A histidine sits on a loop just past the end of a helix in L-dopachrome isomerase from Strongyloidea, and the starting antibody Fv in this design run gathers tyrosines around it. All structures and binding outcomes here are computational estimates, and none has been measured.

Target: MPVFQLSTNVSQSKVTPELLKQISSLVARILHKPESYVCVHVVADQSMTFAGTDDPCAVGSLKSIGGVGGSQNNSHAKALFALIKDHLEIEGNRMYIEFVDIGAGDIAYNGRTFA

Starting design: VH: QVQLVQSGAEVKKPGSSVKVSCKASGGISSDSIFGWVRQAPGQGLEWVGSVYQMANDANYARKFQGRVTITADKSSNIAYMELTSLRFEDTAVYYCARYVKDEDSEDEDGGGTYKWVWGQGTTVTVSS VL: QSALTQPPSASGSPGQSVTISCTGTYNEIGPDNYVSWYQQHAGKVPKLMIFEDSKRPSGVPDRFSGSKSGNTASLTVSGLQAEDEADYYCSSYKPTDWKAVFGGGTKLTVL

Binder residues carry H: for the heavy chain or L: for the light, numbered sequentially along each chain. Unprefixed residues, such as that histidine, His32, belong to the target. Each variant is built on and compared with the best so far, the working design.

What happens with H:Asp31 to Gly, H:Tyr114 to Gly and L:Asp32 to Asn?

Prediction: Computed binding goes down sharply. The aspartates, in CDR-H1 and CDR-L1, formed salt bridges with Lys33 and Arg29, while the CDR-H3 tyrosine rested against His32. Removing the charges and the ring together leaves no reliable pose, and the starting design stays.

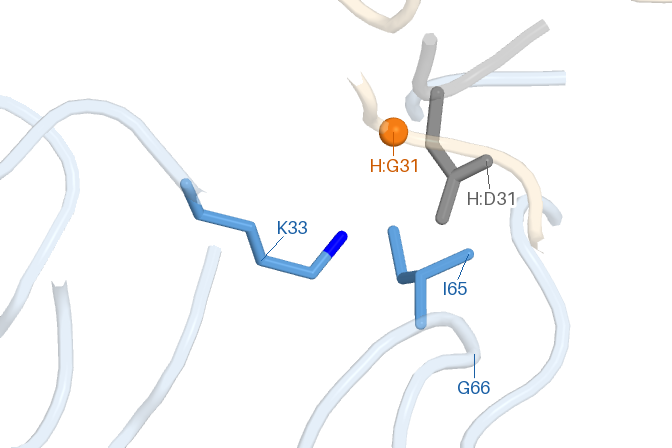
H:Asp31 to Gly near Lys33, Ile65 and Gly66, with the old side chain gray, the new orange and the target blue. Throughout, dashed lines are the polar contacts of just the one model drawn; the discussion ignores those that don't recur across predictions.

How about H:Gly112 to Pro, L:Tyr34 to Phe and L:Trp98 to Phe?

Prediction: Computed binding goes up substantially, making this the working design. In CDR-H3, glycine only grazed the target, whereas proline lies against His76 and may stiffen the loop, although H:Gly110 loses its backbone hydrogen bonds. The phenylalanines preserve the packing on His32 and Pro34, respectively. No single mutation can claim the credit.

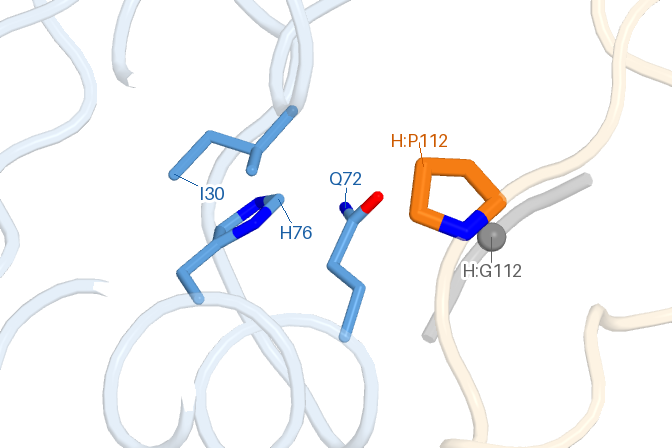
H:Gly112 to Pro beside Ile30, Gln72 and His76.

What comes of H:Tyr52 to Pro, H:Tyr99 to Leu and H:Tyr114 to Asn?

Prediction: The combination is very harmful and is dropped. H:Tyr52 in CDR-H2 covered Met1, Pro34 and Tyr37, and the other tyrosines pressed on His32. The smaller replacements probably cannot fill that space, and no dependable pose emerges.

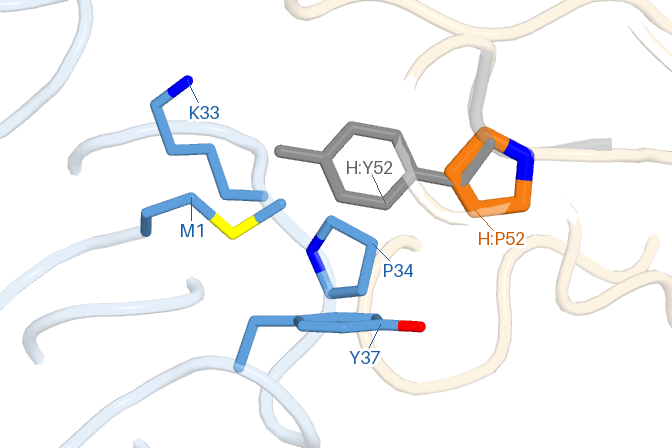
H:Tyr52 to Pro near Met1, Lys33, Pro34 and Tyr37, with the variant laid onto the earlier design's pose.

And H:Tyr114 to Ala with L:Phe98 to Tyr?

Prediction: Computed binding drops steeply, so neither is kept. Alanine removes a ring from beside His32, while tyrosine adds a hydroxyl to the CDR-L3 ring that met Pro34. The lost bulk is a plausible cause, but the pose is too uncertain to tell.

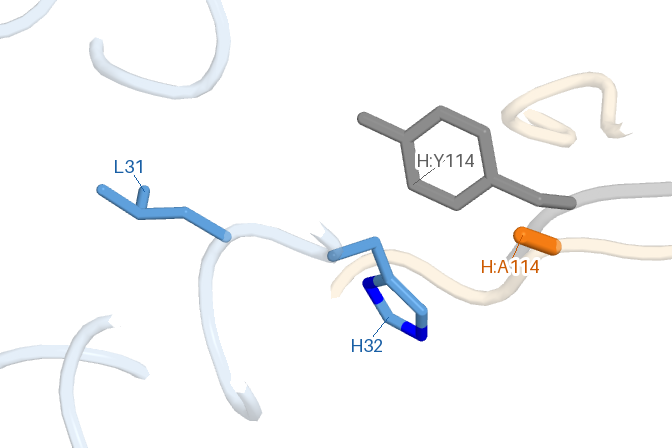
H:Tyr114 to Ala beside Leu31 and His32.

What do H:Thr113 to Tyr, L:Pro31 to Glu and L:Thr96 to Lys do?

Prediction: They are helpful together and all carry forward. The CDR-L1 glutamate forms a salt bridge with Arg29, where proline had no lasting contact. The CDR-L3 lysine trades threonine's packing on Ala28 for a hydrogen bond to Ser25, keeping the backbone bond to Glu35. Position H:113 engages nothing steadily before or after, so the light chain's new polar contacts seem the likelier explanation.

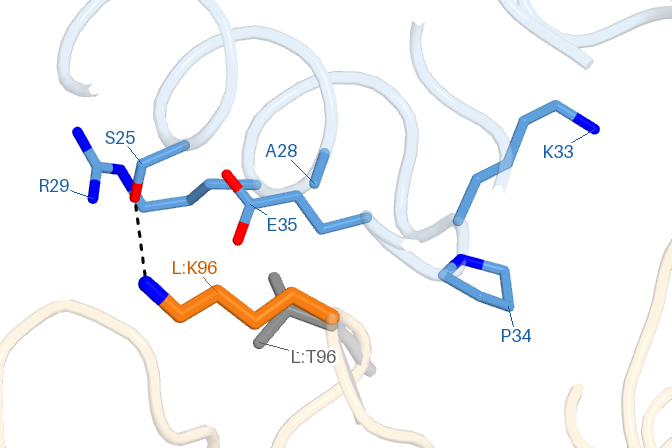
L:Thr96 to Lys among Ser25, Ala28, Arg29 and Glu35.

How does H:Pro112 to Leu fare with H:Tyr114 to Lys?

Prediction: The pair is harmless but no better, and the working design stands. Proline was by now resting on Gln72; leucine also reaches Leu31, Gly67 and His76, though other contacts, including those to Ser75, disappear. Lysine still lies against His32, suggesting that a long chain can stand in for the ring, at least alongside this leucine.

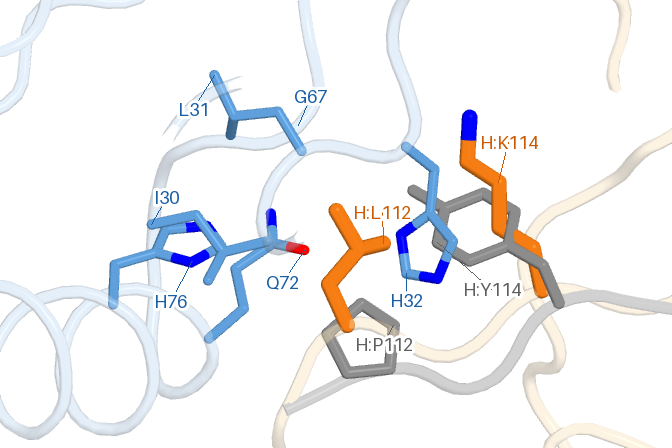
H:Pro112 to Leu and H:Tyr114 to Lys near Leu31, His32, Gly67, Gln72 and His76.

What about H:Tyr99 to Leu plus H:Tyr114 to Phe?

Prediction: Computed binding goes far down, and the variant is discarded. Phenylalanine maintains the packing on His32, but leucine gives up H:Tyr99's hydrogen bond and hardly reaches the histidine. That casts suspicion on position H:99, at the base of CDR-H3, without isolating it.

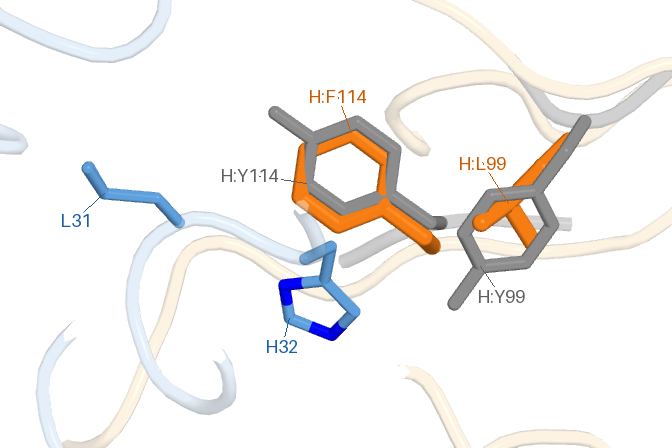
H:Tyr114 to Phe and H:Tyr99 to Leu beside Leu31 and His32.

What follows from H:Met54 to Val, H:Ala55 to Arg and H:Tyr99 to Trp?

Prediction: These are strongly harmful and are left behind. In CDR-H2, methionine spanned Met1, Ile65 and Phe114, while the shorter valine reaches only Phe114. Arginine adds Tyr109 and Phe114 to alanine's contact with Tyr37. Tryptophan still lies against His32, but its hydrogen bond goes to the backbone. That shift or the lost hydrophobic reach could explain the decline.

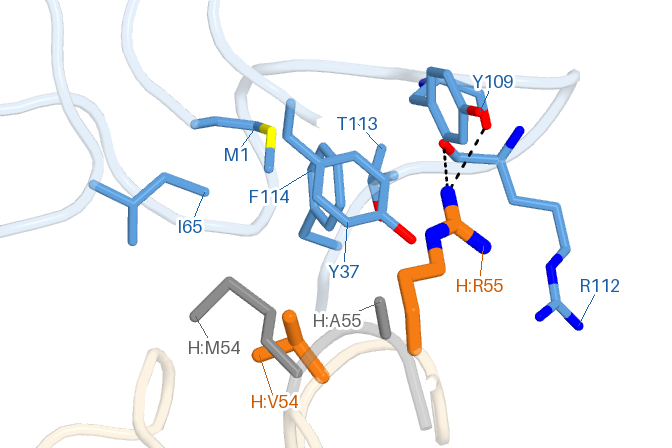
H:Ala55 to Arg and H:Met54 to Val near Met1, Tyr37, Ile65, Tyr109 and Phe114.

Where do H:Gly111 to His and L:Ile29 to Met lead?

Prediction: Computed binding goes up, and both join the working design. The contacts do not explain why. The CDR-H3 histidine only brushes Ser75, much as glycine did, position L:29 has no stable target contact either way, and nearby hydrogen bonds are lost.

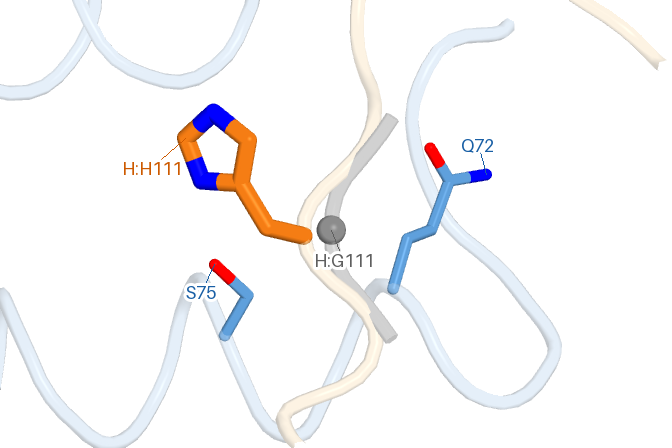
H:Gly111 to His near Gln72 and Ser75.

What is the effect of H:Asp31 to Glu, H:Ala55 to Ile and H:Tyr99 to Leu?

Prediction: The set is very harmful and is not adopted. Glutamate touches Lys33 but loses aspartate's salt bridge, so the same charge need not give the same geometry. Isoleucine adds Phe114 to the Tyr37 contact, while leucine lets go of His32. The lost polar bonds probably outweigh the extra packing.

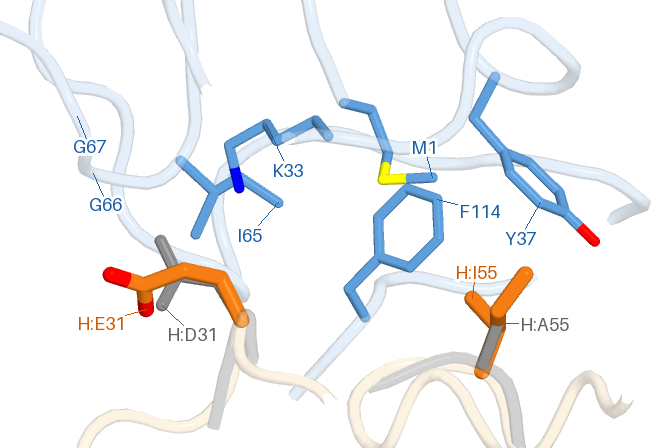
H:Asp31 to Glu and H:Ala55 to Ile near Lys33, Tyr37 and Phe114.

How do H:Ile33 to Arg and L:Lys96 to Ser turn out?

Prediction: Computed binding goes down, so the working design holds. In CDR-H1, isoleucine skimmed Pro34, and arginine bonds to the His32 backbone instead. The lysine had by now added a salt bridge with Glu35. Serine loses both that and the Ser25 bond, retaining just the backbone link, which may account for the loss.

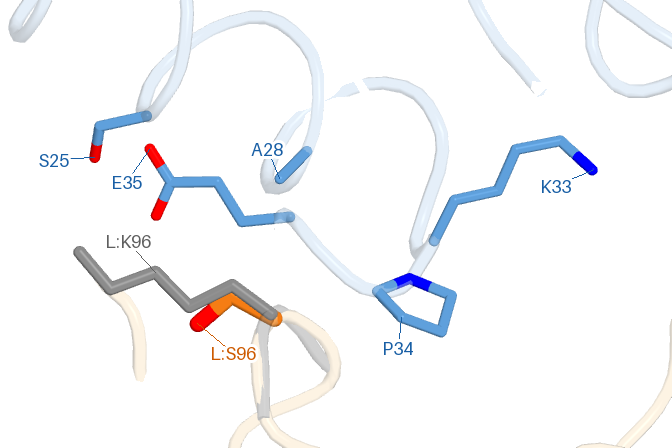
L:Lys96 to Ser near Ser25 and Glu35.

What if H:Pro112 to Gly, L:Phe34 to Tyr and L:Lys96 to Thr restore their starting residues?

Prediction: The reversal is harmful by a wide margin and is set aside. Glycine gives up proline's packing on Gln72. Tyrosine keeps His32 but loses the Arg29 contact that phenylalanine had acquired. Threonine returns to Ala28 without lysine's side-chain bonds. Together, these positions appear to matter.

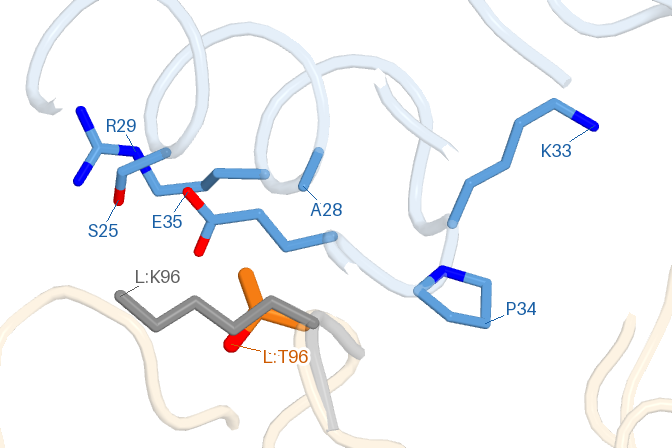
L:Lys96 to Thr near Ser25, Ala28 and Glu35.

What results from H:Ile33 to Met, H:Lys101 to Asp and L:Lys96 to Asp?

Prediction: Computed binding falls a long way, and none is retained. Methionine settles against Pro34, and position H:101 in CDR-H3 loses a faint touch on Gln72. Aspartate at L:96 still bonds to Ser25 but puts a negative charge beside Glu35. Turning that attraction into repulsion is a likely cost.

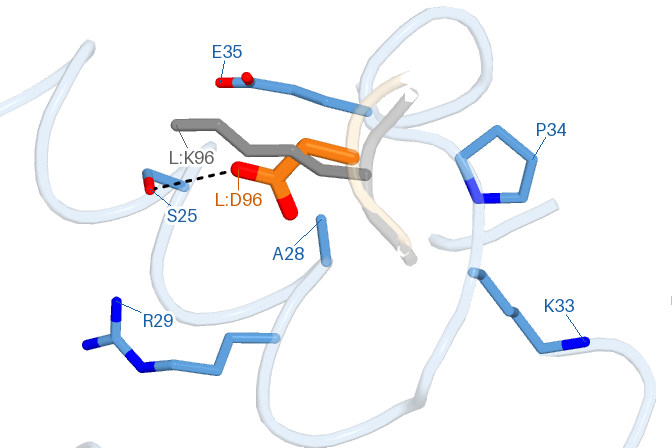
L:Lys96 to Asp near Ser25 and Glu35.

And H:Ala55 to Arg paired with L:Asp97 to Thr?

Prediction: This is harmless, with no gain to carry forward. Arginine again extends from Tyr37 to Tyr109 and Phe114, but it approaches the like-charged Arg112, and neighboring CDR-H2 packing is lost. Neither residue at L:97 holds a target contact. The arginine's tolerance here suggests that the earlier variant containing it suffered from its mutations at H:54 or H:99.

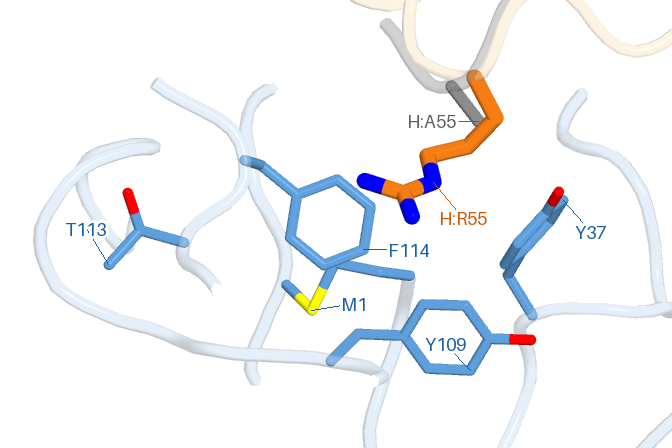
H:Ala55 to Arg near Tyr37, Tyr109 and Phe114.

What happens with H:Asp57 to Thr, H:Tyr99 to Val and H:Gly110 to Ala?

Prediction: The trio is harmful and is not kept. Threonine in CDR-H2 preserves the hydrogen bond to Tyr37 but not the packing, and alanine firms up glycine's light touch on Ser71. Valine scarcely meets His32 and cannot replace tyrosine's hydrogen bond, a probable source of the decline.

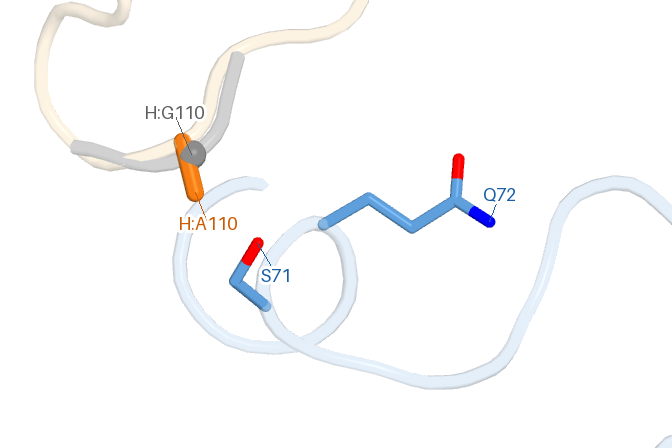
H:Gly110 to Ala beside Ser71 and Gln72.

The best design overall is the working design completed by H:Gly111 to His and L:Ile29 to Met. It has a confidently modelled interface and is predicted to bind far better than the start.

Final design: VH: QVQLVQSGAEVKKPGSSVKVSCKASGGISSDSIFGWVRQAPGQGLEWVGSVYQMANDANYARKFQGRVTITADKSSNIAYMELTSLRFEDTAVYYCARYVKDEDSEDEDGHPYYKWVWGQGTTVTVSS VL: QSALTQPPSASGSPGQSVTISCTGTYNEMGEDNFVSWYQQHAGKVPKLMIFEDSKRPSGVPDRFSGSKSGNTASLTVSGLQAEDEADYYCSSYKPKDFKAVFGGGTKLTVL

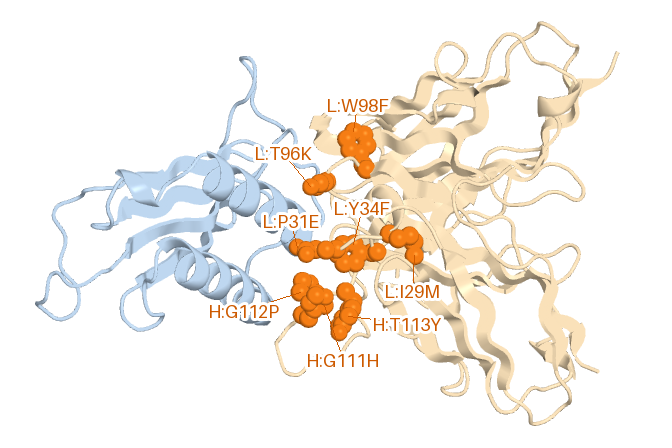
The final complex, with the target pale blue, the binder pale orange and side chains that differ from the start as orange spheres.

The predictions favor enclosing His32, with tyrosine at H:99 for packing and a hydrogen bond, phenylalanine at L:34, and a ring or long side chain at H:114. Every variant replacing H:Tyr99 did worse, though always with other mutations present. The patch of Met1, Pro34, Tyr37, Ile65 and Phe114 suits large, mostly nonpolar side chains such as H:Tyr52, H:Met54 and L:Phe98. At H:112, proline or leucine is preferred to glycine.

Around this core, the predictions favor complementary charges: aspartate at H:31 for Lys33, acids at L:31 and L:32 for Arg29, and lysine at L:96 for Glu35 and Ser25. Avoid shrinking the residues around His32, breaking these salt bridges or placing an acid beside Glu35.